The target is bacterial formyltetrahydrofolate deformylase.

Target sequence: MGRTAILLISCPDTKGILAEVTGFIARNGGNIIHADQHIDFQKKIFFMRIEWELSDFKIPDSQIGDAFSPIAQKFKMEWELHFSDEVKRVAIFVSKHDHCLYELLYRFKAGDFPGGDLRLVISNHLDLKELVERFGVPFYHFPVSRENKQEVEKKELELLKEEGIDLIILARYMQILSDQFVNQYRNRIINIHHSFLPAFVGAKPYHRAYERGVKIIGATSHYVTEELDQGPIIEQDVVRVSHRDSVEDMIRKGRDLEKLVLARAVKWHLENKILVYDNKTVIFD

Starting binder sequence: MEEYRFNLKDGSKVILEVRPYPKDPNKVRVITIYFDKNGDMEEERRVYEKEVLKEIKKELEEMQR

Predicted starting complex, target first:
Amino acid sequence: MGRTAILLISCPDTKGILAEVTGFIARNGGNIIHADQHIDFQKKIFFMRIEWELSDFKIPDSQIGDAFSPIAQKFKMEWELHFSDEVKRVAIFVSKHDHCLYELLYRFKAGDFPGGDLRLVISNHLDLKELVERFGVPFYHFPVSRENKQEVEKKELELLKEEGIDLIILARYMQILSDQFVNQYRNRIINIHHSFLPAFVGAKPYHRAYERGVKIIGATSHYVTEELDQGPIIEQDVVRVSHRDSVEDMIRKGRDLEKLVLARAVKWHLENKILVYDNKTVIFD
Amino acid sequence: MEEYRFNLKDGSKVILEVRPYPKDPNKVRVITIYFDKNGDMEEERRVYEKEVLKEIKKELEEMQR
Repeated sequence: MGRTAILLISCPDTKGILAEVTGFIARNGGNIIHADQHIDFQKKIFFMRIEWELSDFKIPDSQIGDAFSPIAQKFKMEWELHFSDEVKRVAIFVSKHDHCLYELLYRFKAGDFPGGDLRLVISNHLDLKELVERFGVPFYHFPVSRENKQEVEKKELELLKEEGIDLIILARYMQILSDQFVNQYRNRIINIHHSFLPAFVGAKPYHRAYERGVKIIGATSHYVTEELDQGPIIEQDVVRVSHRDSVEDMIRKGRDLEKLVLARAVKWHLENKILVYDNKTVIFD
Repeated sequence: MEEYRFNLKDGSKVILEVRPYPKDPNKVRVITIYFDKNGDMEEERRVYEKEVLKEIKKELEEMQR
């Protein structure tokens, strides 16, 4: 399959949107290879992802946006244009837990994220430096305390800007990002956390889950906003547990969920399959 | 903002910074700052029911030295 273009669209739901968008592509010689739409009937919002082959397409890449703009204005669209060969520059933030980082490193190396170029890993600890360097990725160590947090974030933001980072992945980074940091990367920071566990008891949530006798554990990946764990959810998953699961079994199952849920969210982001609206997402998987 | 500090028997330390949750008066926003015995810091922000915060504080009080 050759190069493709992708439109992500949201707008008020009105008659004729699909016909106008597909008509634009067809009359300019585009072959549509994927089209998916969704309507929120309560809010009357139309959502669409459409992808077409650029071979024989009559409009040069740099002019497609201007050519589509009259249609977008007619329907008051919020829209994004992407190309299948675009590559987003990615940074991973991590602390001491390696399960999400290792999964991501492997997937980048294996070519599972062709829309992403992993530029660097940032950590507040040295624990994972050798792992990261073994994958040929630069590692940056910024120790964090309550007293130096603002200064550290300034250095991190400078580095991210110098590297032109388009996506930040929090792979169990155990520090809260400031509102100023988050606002610079709105809808470009993906986080992972455990879900469906009993209320916090120190650093051992799975011991608490075992003592409570929970029957499910889960993981949630979301975009980070000023409300932190309340941002738009991208992906969630659960697994059943029972009295037959030791604490160690619950930890293992939890880690397996976290790494896979995070990786799916990252893949969808890099493939331009996510539309954010209000505090929710539409996933064109 | 209310702040609660706990020095635990294992040498670790926990600080809870508690603020009202604007969307629900029965809930609170809690930043948990955990220091292990080596001084390494982790942070978490969660929204809890007020009753759950009471349980968390009670458990931390029982773990103090």

All structures and binding effects described here are computed predictions, not measurements.

## Variant 1

The starting binder, the first template, receives E43K/R45V/E59A. Binder Glu43 and Glu59 form salt bridges with target Lys149 and Arg208, while binder Arg45 touches target Glu226 and Leu228. Predicted affinity is much lower, and the edits are dropped. No reliable bound structure emerges. Placing lysine beside target Lys149 while removing both salt bridges plausibly destabilizes the interface.

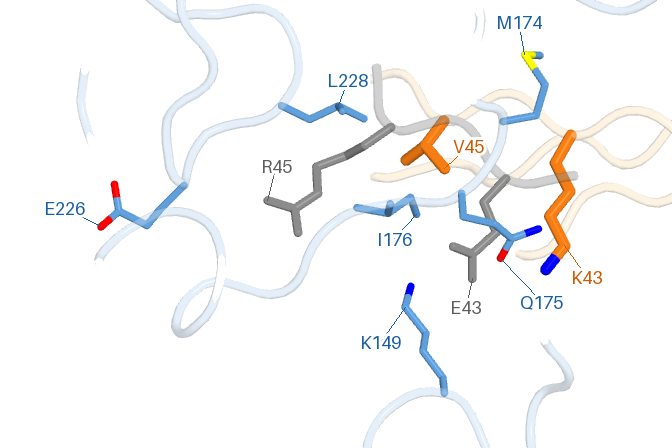
E43K and R45V near target Lys149, Glu226 and Leu228, with old side chains gray, new ones orange and target residues blue. These views use one predicted model apiece and draw its polar contacts as dashes; a bond that most other predictions lack is treated as absent in the text.

## Variant 2

In E42I/R46N/V52F, the original Glu42 rests against target Met174, Arg46 grazes target His194 and Asp229, and Val52 grazes target Ala199. Predicted binding is essentially unchanged, so the template stays. Ile42 still meets target Met174, and Asn46 makes no lasting contact. Phe52 takes over target Ala199 from binder Ile56, perhaps an even trade.

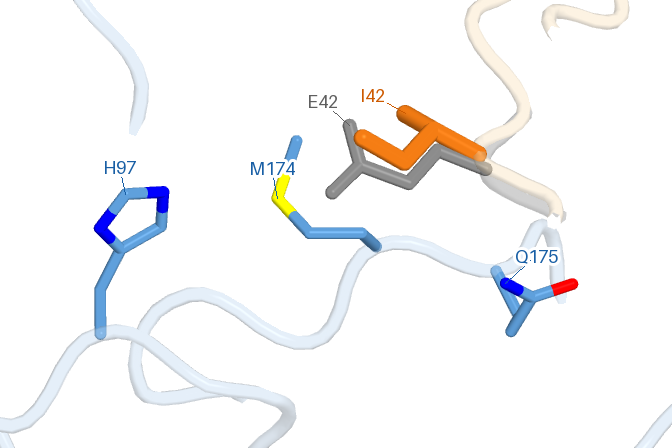
E42I beside target His97, Met174 and Gln175.

## Variant 3

K9R/E42D/E43Q alters a loop lysine with no stable target contact and the glutamates that meet target Met174 and Lys149. Predicted affinity is higher, and this variant becomes the template. The shorter Asp42 hydrogen-bonds to target Asn124 and His125. Gln43 replaces the salt bridge to target Lys149 with a hydrogen bond, keeps its backbone pairing with Met174 and adds packing against Gln175. This richer polar network probably contributes, although no edit is tested alone.

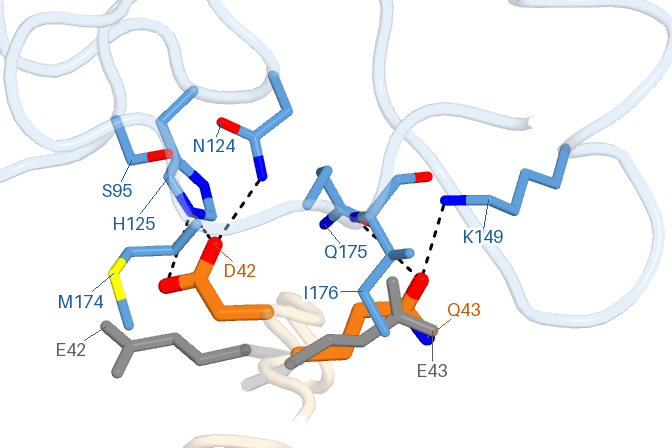
E42D and E43Q among target Asn124, His125, Lys149 and Met174.

## Variant 4

D40S/D42Y/Y48F replaces two aspartates that touch target His125 and a tyrosine lying against target Ala199 and Val201. The combination is expected to reduce affinity and is set aside. Ser40 hydrogen-bonds to target Lys96, but Phe48 makes only glancing contact, and Tyr42 loses the bonds to target Asn124 and His125. An aromatic ring may fit that polar site poorly.

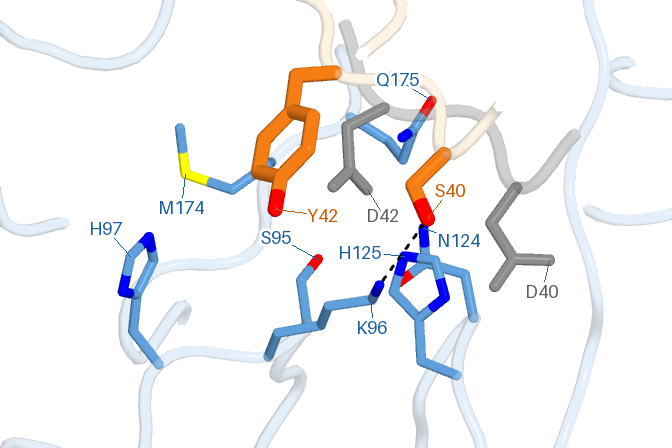
D40S and D42Y near target Lys96, Asn124 and His125.

## Variant 5

Next comes D40P/R45P/R46N. In the template, Asp40 touches target His125, Arg45 lies against target Ile176 and Leu228 while bonding to the Glu226 backbone, and Arg46 bonds to target His194. Predicted affinity stays about level, and the template is retained. Pro40 adds contact with target Pro143, Pro45 preserves the nonpolar packing, and both arginines' hydrogen bonds disappear. Those bonds may be dispensable, or offset by a new backbone bond between binder Met41 and target Val144.

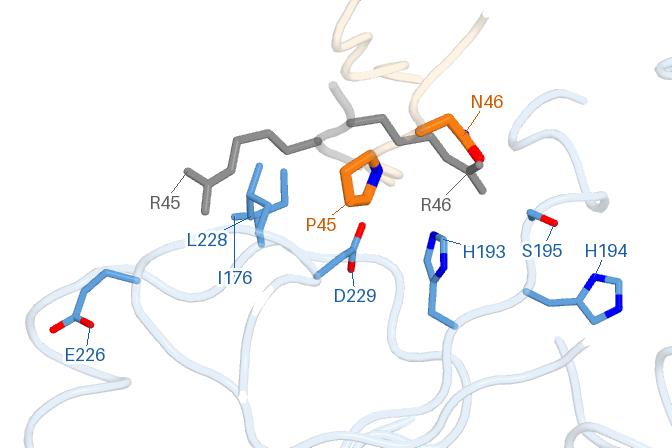
R45P and R46N near target Ile176, His194, Glu226 and Leu228.

## Variant 6

R45P/R46E/L53F changes the same arginines, bonded to target Glu226 and His194, plus a helix leucine without a steady target partner. Predicted binding is improved, and all three edits are carried forward. Pro45 again sits against target Ile176 and Leu228, while Glu46 hydrogen-bonds to target His193 despite the nearby negative charge of Asp229. Phe53 stays off the interface, but binder Ile56 now reaches target Arg208. Either the new bond or a subtle helix adjustment could be responsible.

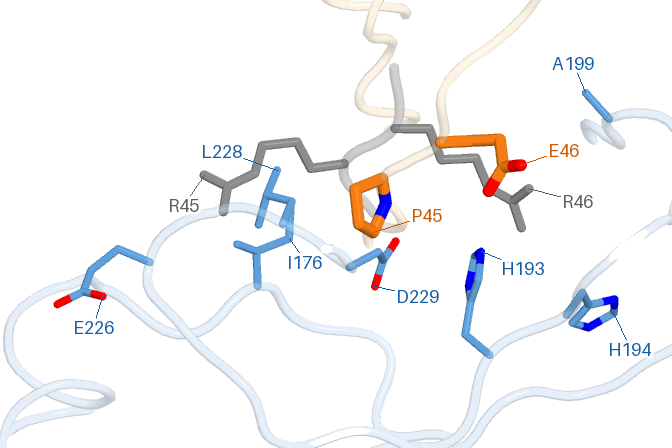
R45P and R46E beside target Ile176, His193, Leu228 and Asp229.

## Variant 7

The edits are R29V/Q43H/P45W/E59M. Beforehand, Arg29 brushes target Leu228, Gln43 bonds to target Lys149 and the Ile176 backbone, Pro45 touches target Ile176 and Leu228, and Glu59 pairs with target Arg208. Predicted affinity is far lower, so the template stands. Trp45 spreads onto target His193 and Asp229, but His43 loses both of those glutamine bonds, and Met59 forfeits the salt bridge. Extra bulk apparently cannot replace these polar contacts.

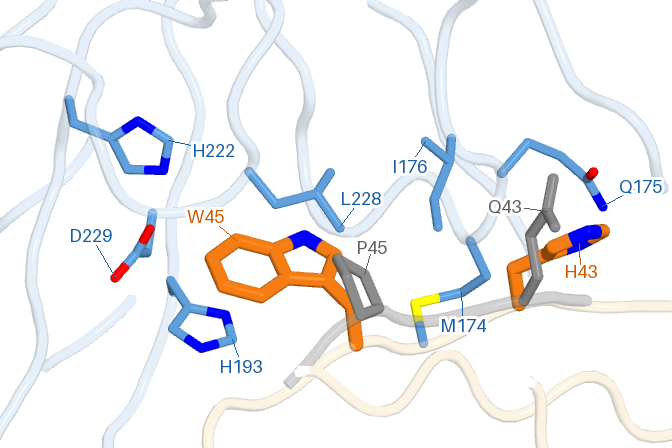
Q43H and P45W among target Gln175, Ile176, His193 and Leu228.

## Variant 8

I31M/D42S/P45I edits two residues that contact target Ile176, along with the aspartate bonded to target Asn124 and His125. Predicted binding is reduced, and the variant is discarded. Met31 and Ile45 keep their predecessors' partners, whereas Ser42 retains only target Met174. The missing hydrogen bonds at binder position 42 are the likeliest cause.

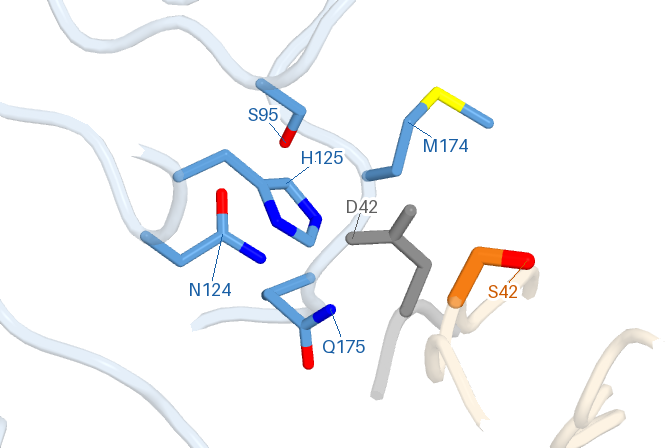
D42S near target Asn124, His125 and Met174.

## Variant 9

Before D40E/M41R/E55D, Asp40 touches target His125, Met41 lies along target Val144, Ser145 and Arg146, and Glu55 skims target Arg208. These edits are expected to reduce affinity and are not kept. Glu40 and Arg41 add hydrogen bonds to target His125 and Gln175, respectively. However, Arg41 loses contact with target Arg146, and binder Gln43 releases target Lys149. A positive side chain may be unwelcome near these basic residues.

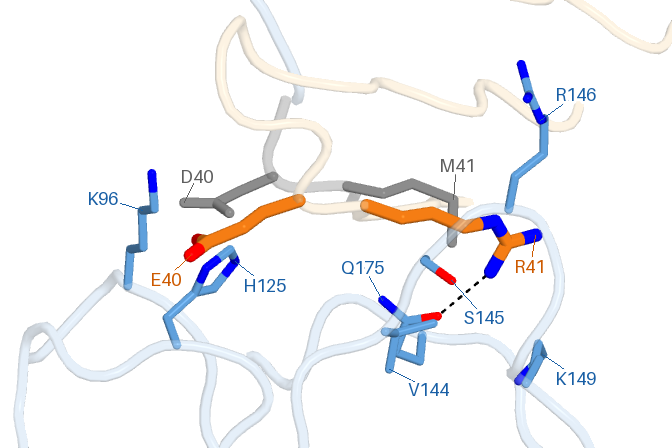
D40E and M41R near target His125, Arg146, Lys149 and Gln175.

## Variant 10

R5K/K13E/Y34H/D40L spans four binder strands. Arg5 sits near the like-charged target Arg146, Lys13 and Tyr34 lack persistent target contacts, and Asp40 touches target His125. Predicted affinity is higher, making this the new template. Glu13 pairs with target Arg146 in place of binder Glu3 and Glu17, and His34 settles against target Phe200. Lys5 stays clear of the target, and Leu40 only brushes it. Reduced repulsion and added ring packing may both help.

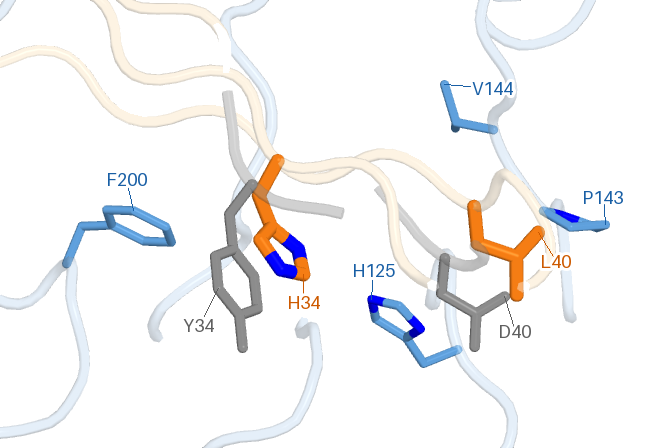
Y34H and D40L with target His125, Pro143, Val144 and Phe200.

## Variant 11

In K23Q/D42N/E44D/E46R, the outgoing Lys23 bonds to target Gln230, Asp42 to target Asn124 and His125, and Glu46 to target His193, while Glu44 touches target Met174. Predicted binding is sharply reduced, leaving the template in place. Asn42 and Asp44 keep the same partners, Gln23 disengages, and Arg46 switches to target His194. These modest changes do not explain so large an effect, though the loss of negative charge at binder positions 42 and 46 may matter.

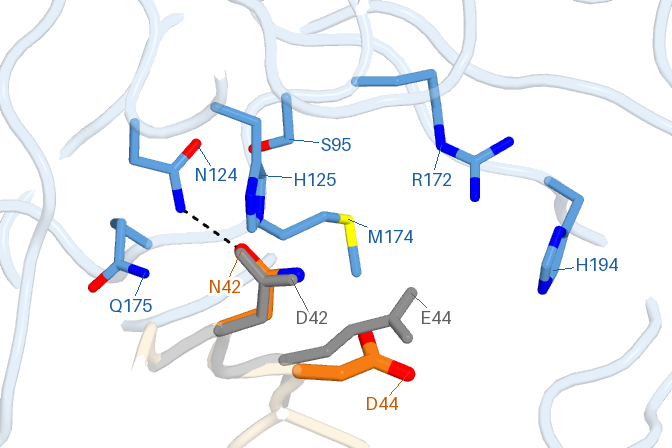
D42N and E44D among target Asn124, His125, Arg172 and Met174.

## Variant 12

T32F/L40V/M41F replaces Thr32, which contacts target Phe200, and two residues alongside the target's Pro143 to Ser145 loop segment. Predicted affinity is lower, and the edits are dropped. Phe32 shifts to target Val201, Val40 meets target Asn124 and His125, and Phe41 broadens its packing. Meanwhile, binder Gln43 and Pro45 lose packing against target Gln175 and Ile176, suggesting that the larger rings disturb the strand's fit.

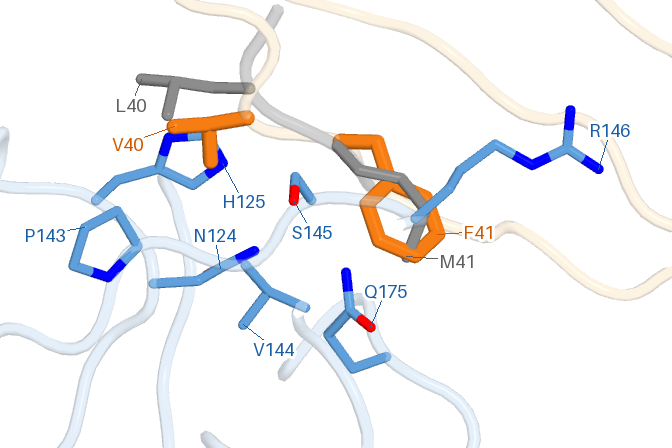
L40V and M41F beside target His125, Val144, Arg146 and Gln175.

## Variant 13

V14K/Y21S/Q43T changes a valine with no regular target contact, a tyrosine grazing target Gln230, and the glutamine linking target Lys149, Gln175 and Ile176. With predicted binding reduced, the template is kept. Neither Lys14 nor Ser21 engages the target. Thr43 preserves backbone pairing with target Met174 but loses the hydrogen bonds to Lys149 and Ile176, probably because it is too short.

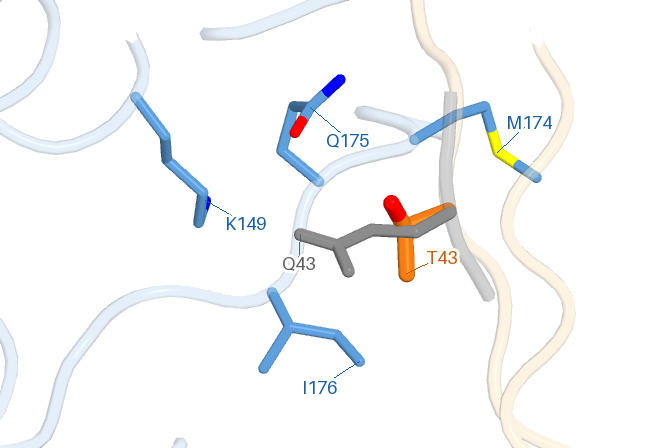
Q43T with target Lys149, Met174, Gln175 and Ile176.

## Variant 14

L40F/M41Q/E44M/E59D alters Leu40 and Met41 beside target Val144, Glu44 against target Met174, and Glu59 opposite target Arg208. The set is expected to reduce affinity and is not adopted. Phe40 meets target Pro143, Gln41 adds a bond to target Gln175, Met44 extends across target Pro198 to Phe200, and Asp59 keeps the salt bridge. These contacts offer no clear reason for the decline.

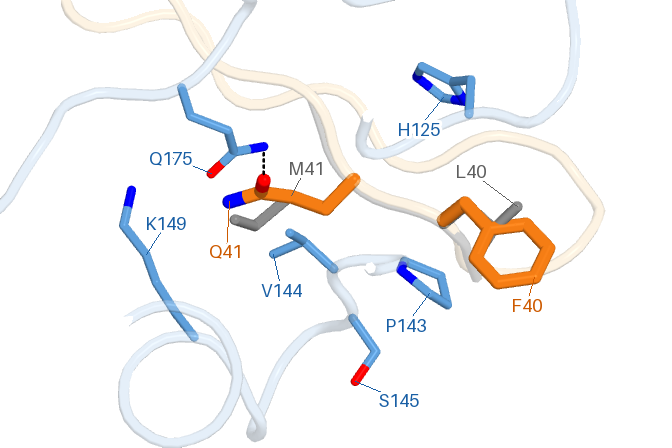
L40F and M41Q near target Pro143, Val144, Ser145 and Gln175.

## The resulting binder

Variant 10 is the best design overall, with much higher predicted affinity than the start. It carries R5K/K9R/K13E/Y34H/D40L/E42D/E43Q/R45P/R46E/L53F.

Final binder sequence: MEEYKFNLRDGSEVILEVRPYPKDPNKVRVITIHFDKNGLMDQEPEVYEKEVFKEIKKELEEMQR

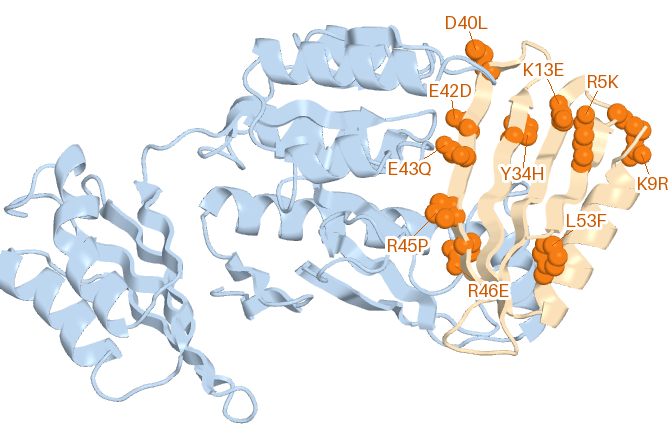
The final complex, with the target pale blue, the binder pale orange and side chains that differ from the start as orange spheres.

The predictions favor an interface carried by binder strand residues 41 to 46, with backbone pairing to target Val144 and Met174. The preferred side chains are a flexible, nonpolar Met41, a short, acidic Asp42 for target Asn124 and His125, and a Gln43 long enough to reach target Lys149. Glu44 rests on target Met174, compact Pro45 suffices against target Ile176 and Leu228, and Glu46 bonds to target His193.

Around this strand, the models favor acidic partners for target Arg146 and Arg208, supplied by binder Glu13 and Glu59, and packing against target Phe200 from binder Thr32 and His34. They disfavor variants that add positive charge near target Lys149, replace binder Asp42 or Gln43, or put large aromatic rings at binder positions 41, 42 or 45. Because the edits come in groups, each single-position preference remains an inference.